# Reading mutations in a calmodulin minibinder

The target is calmodulin from leotiomyceta.

Target sequence: MADSLTEEQVSEFKEAFSLFVSPGQITTKELGTVMRSLGQNPSESELQDMINEVDADNNGTIDFPEFLTMMARKMKDTDSEEEIREAFKVFDRDNNGFISAAELRHVMTSIGEKLTDEEVDEMIREADQDGDGRIDYNEFVQLMMQK

Starting minibinder: SMSKEQRRKVEKYDLEVDMFDFFIKELKELIEDLENKGKMSKKDKKDYKELKELLEDLKKNRRRARMLLIAALN

The predicted pose of the binder on its target:
Amino acid sequence: MADSLTEEQVSEFKEAFSLFVSPGQITTKELGTVMRSLGQNPSESELQDMINEVDADNNGTIDFPEFLTMMARKMKDTDSEEEIREAFKVFDRDNNGFISAAELRHVMTSIGEKLTDEEVDEMIREADQDGDGRIDYNEFVQLMMQK
Amino acid sequence: SMSKEQRRKVEKYDLEVDMFDFFIKELKELIEDLENKGKMSKKDKKDYKELKELLEDLKKNRRRARMLLIAALN
Repeated sequence: MADSLTEEQVSEFKEAFSLFVSPGQITTKELGTVMRSLGQNPSESELQDMINEVDADNNGTIDFPEFLTMMARKMKDTDSEEEIREAFKVFDRDNNGFISAAELRHVMTSIGEKLTDEEVDEMIREADQDGDGRIDYNEFVQLMMQK
Repeated sequence: SMSKEQRRKVEKYDLEVDMFDFFIKELKELIEDLENKGKMSKKDKKDYKELKELLEDLKKNRRRARMLLIAALN
């Protein structure tokens, strides 16, 4: 299969998540399962290093909030500035260097996604520091790269 | 017809949106448990603040994934 489907990986990912619903400790085994479902293949040593970065107890496990913190960091690290630049071009429909609230709202709803006016307004408020209803490239990068 | 690279990006970001949806749902339940607690210790108050900050970070990650998904589909 040239475009290898990840259905088995998705199933493993969801199965690992069910273990996290109960109050418990997440081990390198569960973390490894999640990372492989995301297309990575970390060594046992790398998994241990990841746990150690957030593990206050140093017992080789982490709790669910620590896991979420680690996952949020990992997802940000996998995106390149080039992808963000390409996304800006899609949202800047007039190719004038700015994204208006109307353009953002239009693009966010064009693929069948349901965004409330409140959700779009929140995005604009967060990005648009001068309140002119437009997002330039630098503001868009800040919005996408968070922090 | 999408290219192989475009399909890979769509599949990646679609999975990320689903994953963050799940994370946000589960984290909200933990936060509600603390909010329903009658008395918060000093540790509980610190945990609550950290969980609220994490929730906002997860919401921003989901938004980022959703925006990149939309861009990849165009």

All structures and binding effects described here are computed predictions, not laboratory measurements.

## Mutant 1: A71M

What is the expected binding outcome of A71M, with the starting design as the baseline?

Result: Greatly diminished binding is predicted. Ala71, on the binder's second helix, nestles against target Ala87 and Val90. With methionine there, the binder cannot be placed reliably, which suggests too little room for a long side chain. The baseline is unchanged.

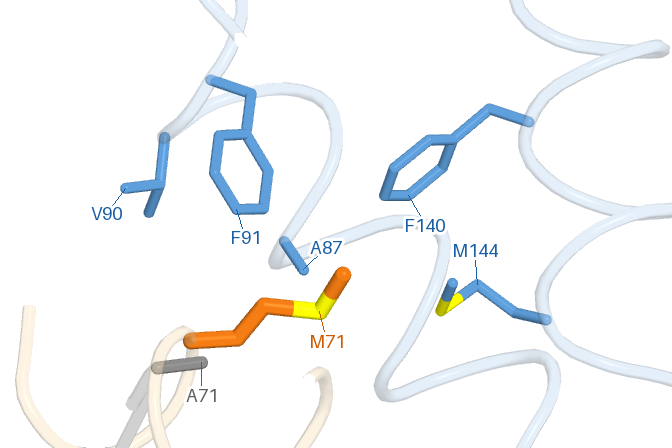
A71M, with the old side chain in gray, the new one in orange, and target Ala87, Val90, Phe91, Phe140 and Met144 in blue. Only one of the repeated predictions is pictured each time, with dashes for its possible hydrogen bonds; the text follows the consensus of the predictions, so the two can differ.

## Mutant 2: F23A/N61F/I70A

What happens to affinity when F23A/N61F/I70A is introduced into the binder?

Result: Predicted affinity holds roughly steady, so the baseline stays. On the first helix, F23A gives up hydrophobic packing with target Phe13, Phe17 and Phe67. On the second, N61F adds contact with target Gln146, while I70A lets go of target Ile111. Gains and losses may cancel, so no single mutation is shown to be harmless.

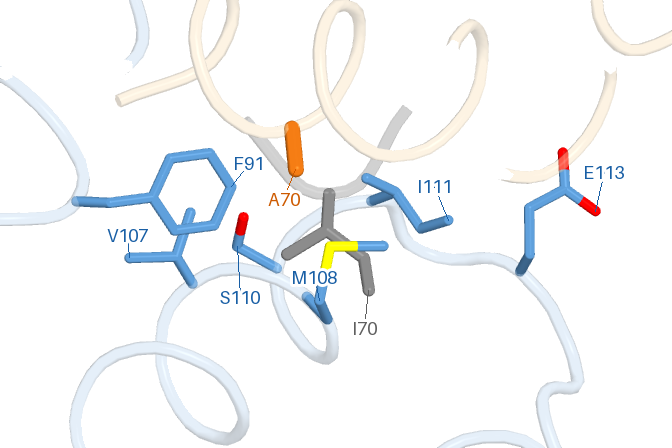
I70A beside target Phe91, Val107, Met108 and Ile111.

## Mutant 3: K60V

Is the K60V mutant expected to keep, gain or lose binding?

Result: It is expected to gain binding. Lys60, on the second helix, forms a salt bridge with target Glu126 and a hydrogen bond with target Gln146. Valine forfeits those bonds but still rests against Gln146, so a compact nonpolar group may suit this spot better than a flexible charged one. K60V joins the baseline.

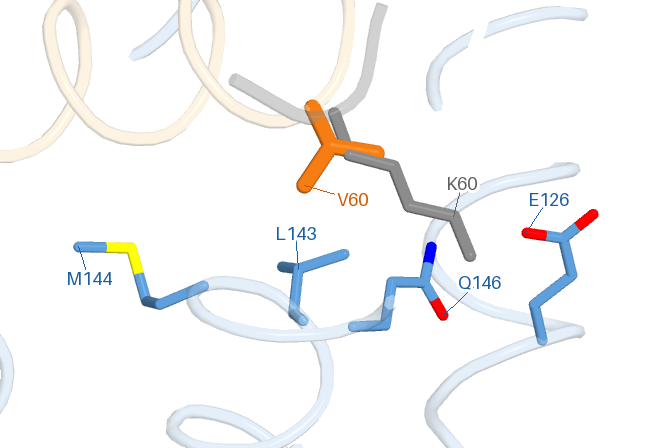
K60V near target Glu126, Leu143, Met144 and Gln146.

## Mutant 4: I70A

What is the expected binding outcome of I70A alone?

Result: Improved binding is predicted. Binder Ile70 touches target Phe91, Val107 and Ile111, whereas alanine meets Val107 and Met108. On the binder's first helix, Asp14 and Asp18 gain salt bridges to target Lys114, which binder Val17 also contacts. The smaller side chain may let the whole binder settle differently. I70A is carried forward.

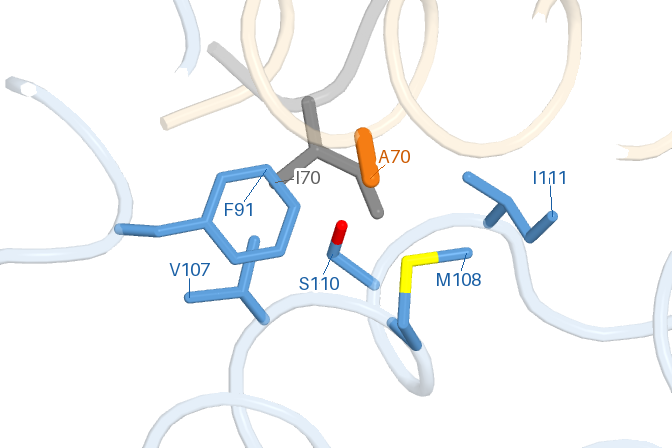
I70A among target Phe91, Val107, Met108, Ser110 and Ile111.

## Mutant 5: L15R

What happens to affinity when L15R is introduced?

Result: Modelled affinity stays about level. Leu15, on the first helix, lies against target Phe13 and Leu38. Arginine keeps Phe13, reaches target Leu5 and hydrogen-bonds to the backbone of target Ser37, perhaps making up for the lost Leu38 contact. The baseline stays.

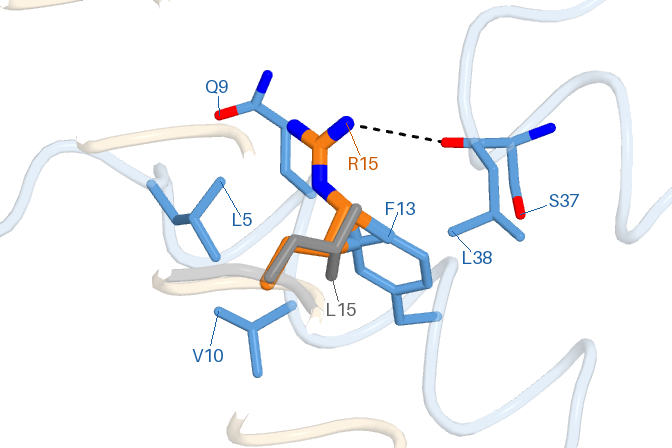
L15R with target Leu5, Phe13, Ser37 and Leu38.

## Mutant 6: R63Y

Is the R63Y mutant expected to keep, gain or lose binding?

Result: It is expected to lose much of its binding. Arg63, on the second helix, lies along target Met123 and Leu143, pairs with Glu126, and hydrogen-bonds to the target backbone at Leu143 and Gln146. Tyrosine preserves the packing but replaces that polar network with a bond to the Met123 backbone. The charged tip therefore seems important, and Arg63 stays.

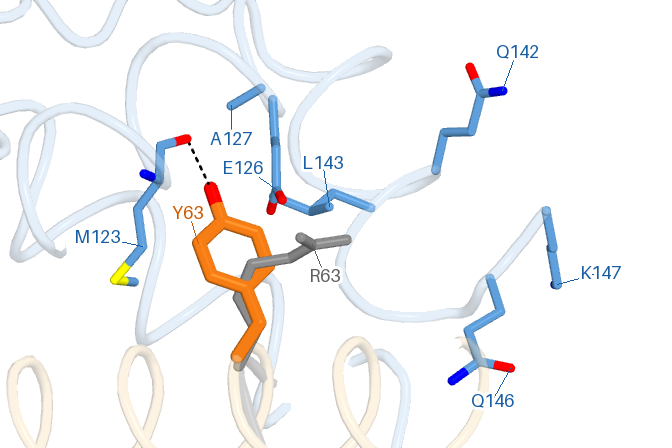
R63Y near target Met123, Glu126, Leu143 and Gln146.

## Mutant 7: R63V/R64D/A71I

What is the expected binding outcome of R63V/R64D/A71I?

Result: Sharply diminished binding is predicted, with no trustworthy placement of the binder. R63V removes the partner of target Glu126, R64D reverses a charge that pairs with target Asp79, and A71I adds bulk beside target Ala87 and Val90. Any of these second-helix mutations could be responsible, and none is kept.

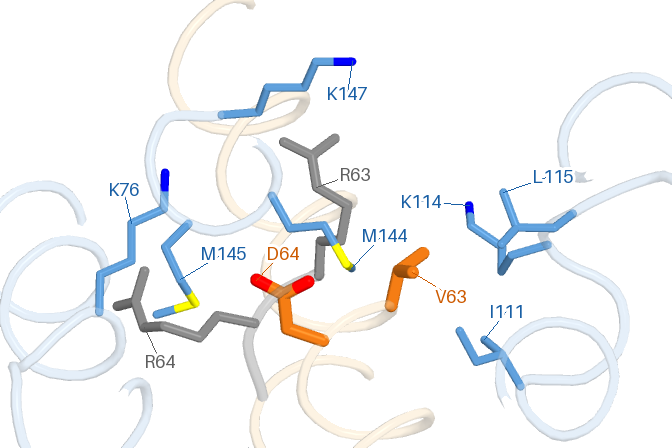
R63V/R64D with target Lys76, Lys114, Met144 and Met145.

## Mutant 8: L51W

What happens to affinity when L51W is introduced?

Result: Predicted affinity rises. At this second-helix position, leucine and tryptophan both contact target Pro65, so the contacts alone do not explain the gain. Aromatic rings often stack well on proline, and tryptophan may cover it more fully. L51W enters the baseline.

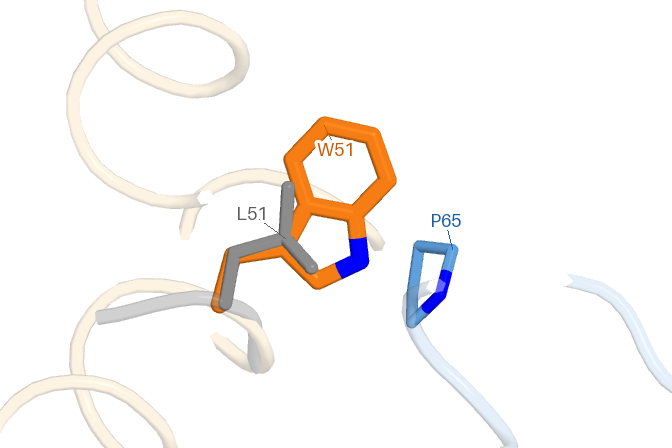
L51W beside target Pro65.

## Mutant 9: L15R/F20W/N61F

Is the L15R/F20W/N61F mutant expected to keep, gain or lose binding?

Result: It is expected to gain binding, and it becomes the baseline. N61F trades a hydrogen bond to the backbone of target Ala72 for packing across target Ala72, Met75 and Lys76. F20W sets a larger ring on Met75, while L15R leaves target Phe13 and Leu38 and only grazes Gln9 and Ser37. Since L15R alone is about neutral in mutant 5, the aromatic mutations are plausible contributors, but neither is tested separately.

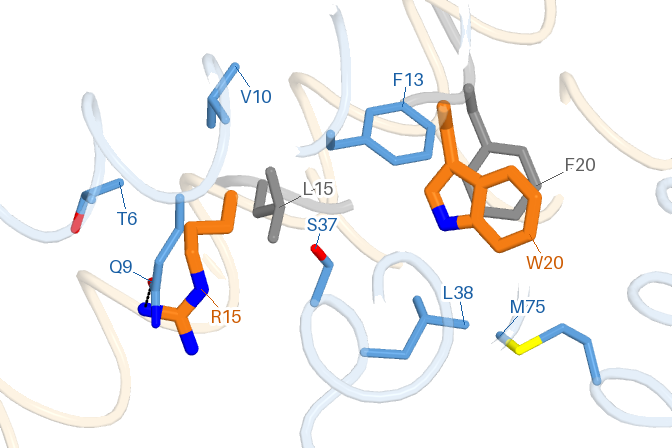
L15R/F20W with target Gln9, Phe13, Ser37, Leu38 and Met75.

## Mutant 10: E53K/R66G/L69V

What is the expected binding outcome of E53K/R66G/L69V?

Result: Diminished binding is predicted. On the second helix, R66G removes a salt bridge to target Glu119, a bond to the backbone of target Lys114 and packing on target Leu115. L69V withdraws from target Ile111 and Lys114, and E53K loses only a marginal contact. Glycine may also loosen the helix, though the effects cannot be separated. The baseline stays.

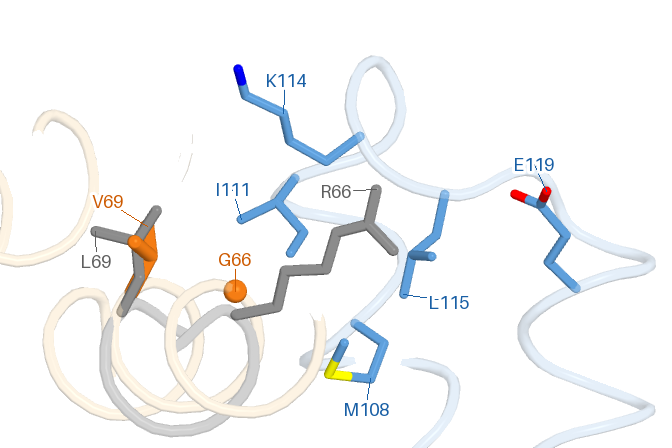
R66G/L69V near target Ile111, Lys114, Leu115 and Glu119.

## Mutant 11: F22D/A71T/N74L

What happens to affinity when F22D/A71T/N74L is introduced?

Result: Computed affinity falls. F22D puts a charge in place of a ring against target Phe17. A71T adds target Phe91 to its neighbours, and N74L, at the binder's end, swaps a hydrogen bond to target Ser110 for packing on Val90 and Val107. Polar groups on hydrophobic surfaces may be the cost, but no mutation is isolated. None is carried forward.

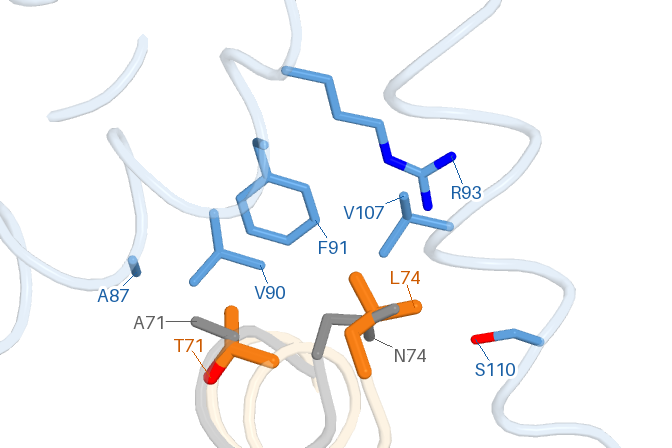
A71T/N74L with target Ala87, Val90, Phe91, Val107 and Ser110.

## Mutant 12: D57N

Is the D57N mutant expected to keep, gain or lose binding?

Result: It is expected to lose binding. Asp57, on the second helix, forms a salt bridge with target Lys76, which asparagine only brushes. The side chains are nearly the same size, so the missing charge is the likely cause. Asp57 stays.

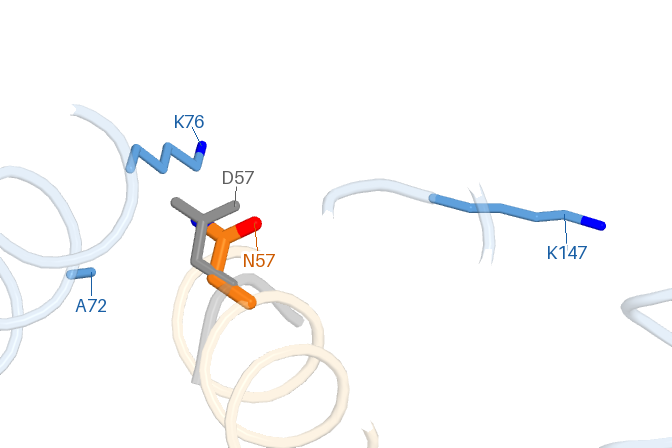
D57N near target Ala72, Lys76 and Lys147.

## Mutant 13: L54G

What is the expected binding outcome of L54G?

Result: Much weaker binding is predicted. Leu54, on the second helix, presses on target Leu68, which glycine scarcely reaches. The binder's first helix suffers too: Trp20, Phe22 and Phe23 lose target Met75, Phe17 and Phe64, respectively. Leu54 appears to help seat the whole binder and is retained.

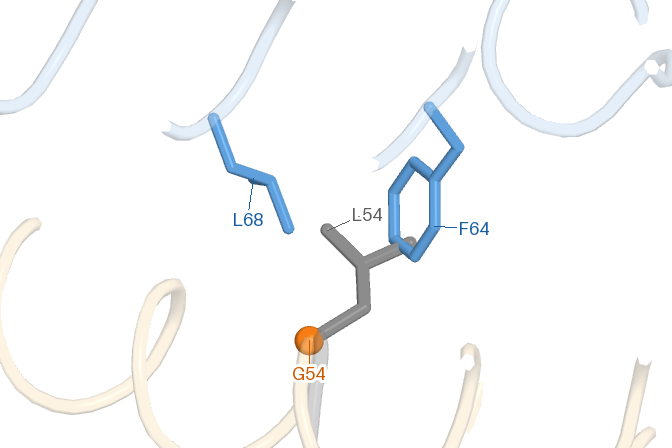
L54G beside target Phe64 and Leu68, with the old binder overlaid on the new pose.

## Mutant 14: L54A

What happens to affinity when L54A is introduced?

Result: Predicted affinity falls steeply. Alanine touches target Phe64 instead of Leu68, and the same first-helix contacts disappear as with glycine. Because alanine favors helices, the shared problem is probably missing hydrophobic bulk rather than backbone flexibility. The baseline stays.

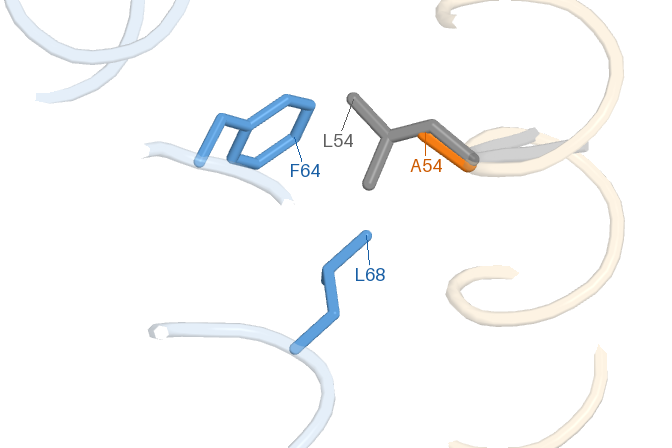
L54A beside target Phe64 and Leu68, with the old binder superimposed on the new pose.

## Mutant 15: E16F/F61L/L69W

Is the E16F/F61L/L69W mutant expected to keep, gain or lose binding?

Result: It is expected to lose binding. On the first helix, E16F gains packing on target Leu38 and Met75, while F61L keeps its partners on the second. However, L69W loses target Lys114, as do binder Asp14 and Val17. That disruption may outweigh the added packing, though no one mutation can be blamed. None is kept.

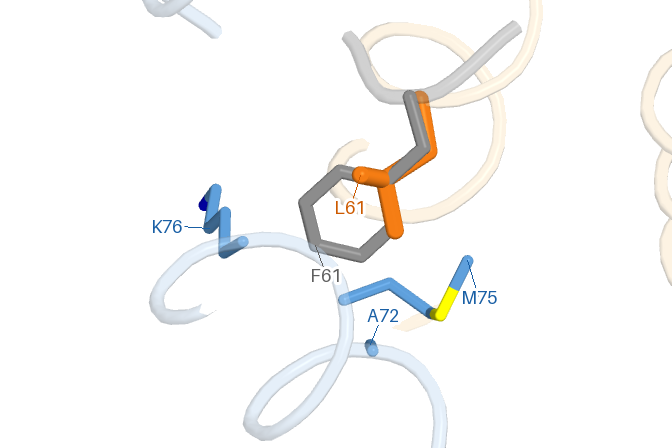
F61L with target Ala72, Met75 and Lys76.

## Mutant 16: Y13N

What is the expected binding outcome of Y13N?

Result: Essentially unchanged binding is predicted. Tyr13, on the first helix, hydrogen-bonds to target Glu83, while the shorter asparagine finds no lasting partner. The bond seems to add little, perhaps because water can replace it. The baseline keeps Tyr13.

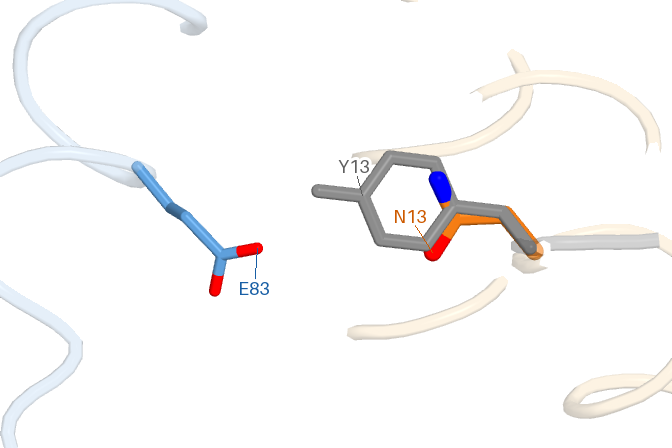
Y13N near target Glu83.

## Mutant 17: D14S/R66F/L68K

What happens to affinity when D14S/R66F/L68K is introduced?

Result: Modelled affinity drops sharply. D14S removes a salt bridge to target Lys114. R66F packs against the target but gives up its pairing with target Glu119 and its bond to the Lys114 backbone. L68K, on the second helix, exchanges packing on target Met144 and Glu83 for a salt bridge with Glu83. The new interactions apparently fail to compensate, though each mutation's share is unknown. The baseline stays.

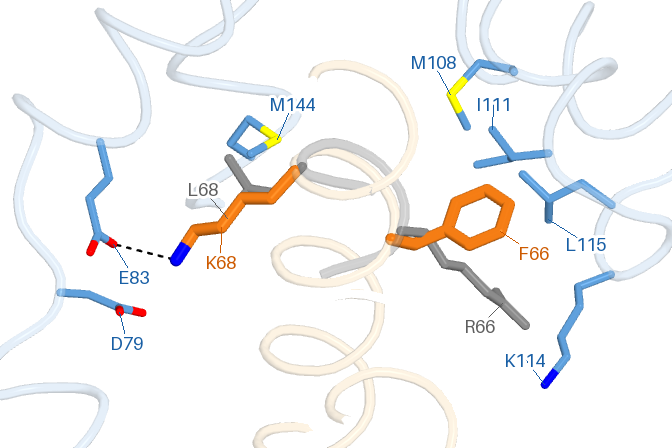
R66F/L68K among target Glu83, Met108, Ile111, Lys114, Leu115 and Met144.

## Mutant 18: E11R

Is the E11R mutant expected to keep, gain or lose binding?

Result: It is expected to keep about the same binding. Glu11, on the first helix, has no consistent contact with calmodulin, and arginine merely reaches target Leu5. Tolerance of a charge reversal suggests a peripheral position. The mutation is not adopted.

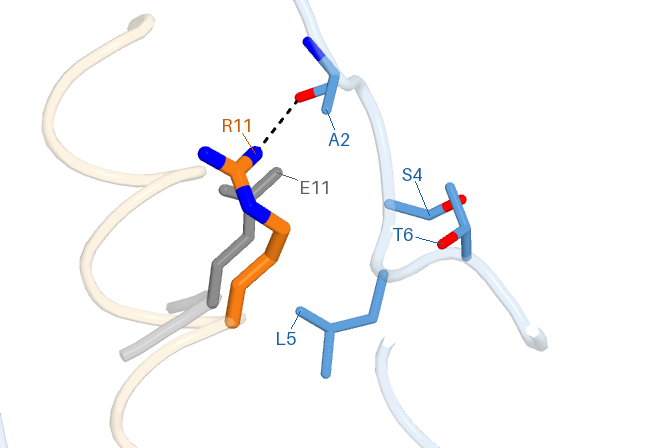
E11R near target Ala2, Ser4, Leu5 and Thr6.

## Mutant 19: E53Y/A70T/L73N

What is the expected binding outcome of E53Y/A70T/L73N?

Result: Diminished binding is predicted. A70T shifts contact from target Val107 and Met108 to Phe91 and Ile111, and binder Asp14 and Val17 lose target Lys114, partly undoing the changes seen with I70A. L73N lets go of target Ser110 and Ile111, while binder Tyr53 finds no stable partner. Bulk at position 70 or lost packing at 73 could be responsible. The baseline stays.

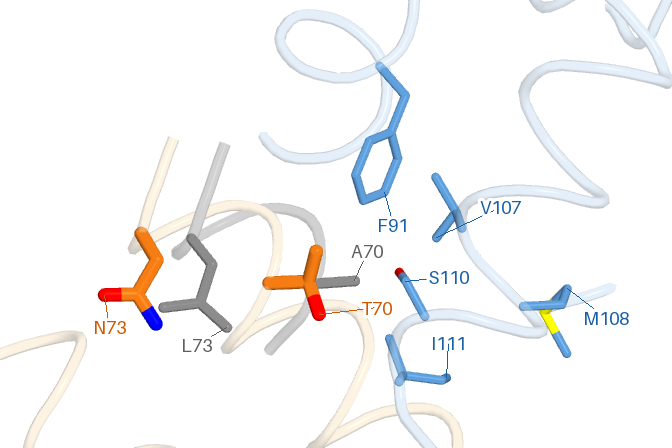
A70T/L73N with target Phe91, Val107, Met108, Ser110 and Ile111.

## The resulting design

The best design overall is mutant 9, which carries L15R/F20W/L51W/K60V/N61F/I70A relative to the start. It is predicted to bind far better than the starting design, and its interface is modelled with confidence.

Final sequence: SMSKEQRRKVEKYDREVDMWDFFIKELKELIEDLENKGKMSKKDKKDYKEWKELLEDLKVFRRRARMLLAAALN

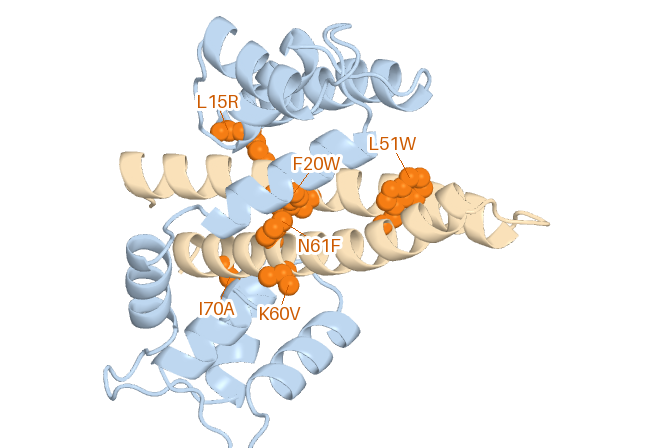
The whole final complex, with calmodulin in pale blue, the binder in pale orange and side chains that differ from the start as orange spheres.

## What calmodulin wants from a binder

The predictions favor a hydrophobic face with side chains sized to each site. Binder Leu54 against target Leu68 is the clearest anchor. Tryptophan is preferred over leucine at binder position 51, and valine over lysine at 60. Binder Trp20 and Phe61, around target Met75, are supported only as part of a combination. Binder Phe23 and Met67 occupy hydrophobic patches, although neither is tested alone.

Elsewhere, small is better: the predictions favor alanine at binder position 70, facing target Val107 and Met108, and at 71, facing target Ala87 and Val90.

They also favor particular charges, above all binder Arg63 with target Glu126 and binder Asp57 with target Lys76. Combined mutations give weaker support for keeping binder Asp14, Arg64 and Arg66, whereas positions 11, 13 and 15 tolerate the replacements tried.

To preserve predicted binding, avoid shrinking binder position 54, enlarging 70 or 71, or removing the charge at 57 or 63.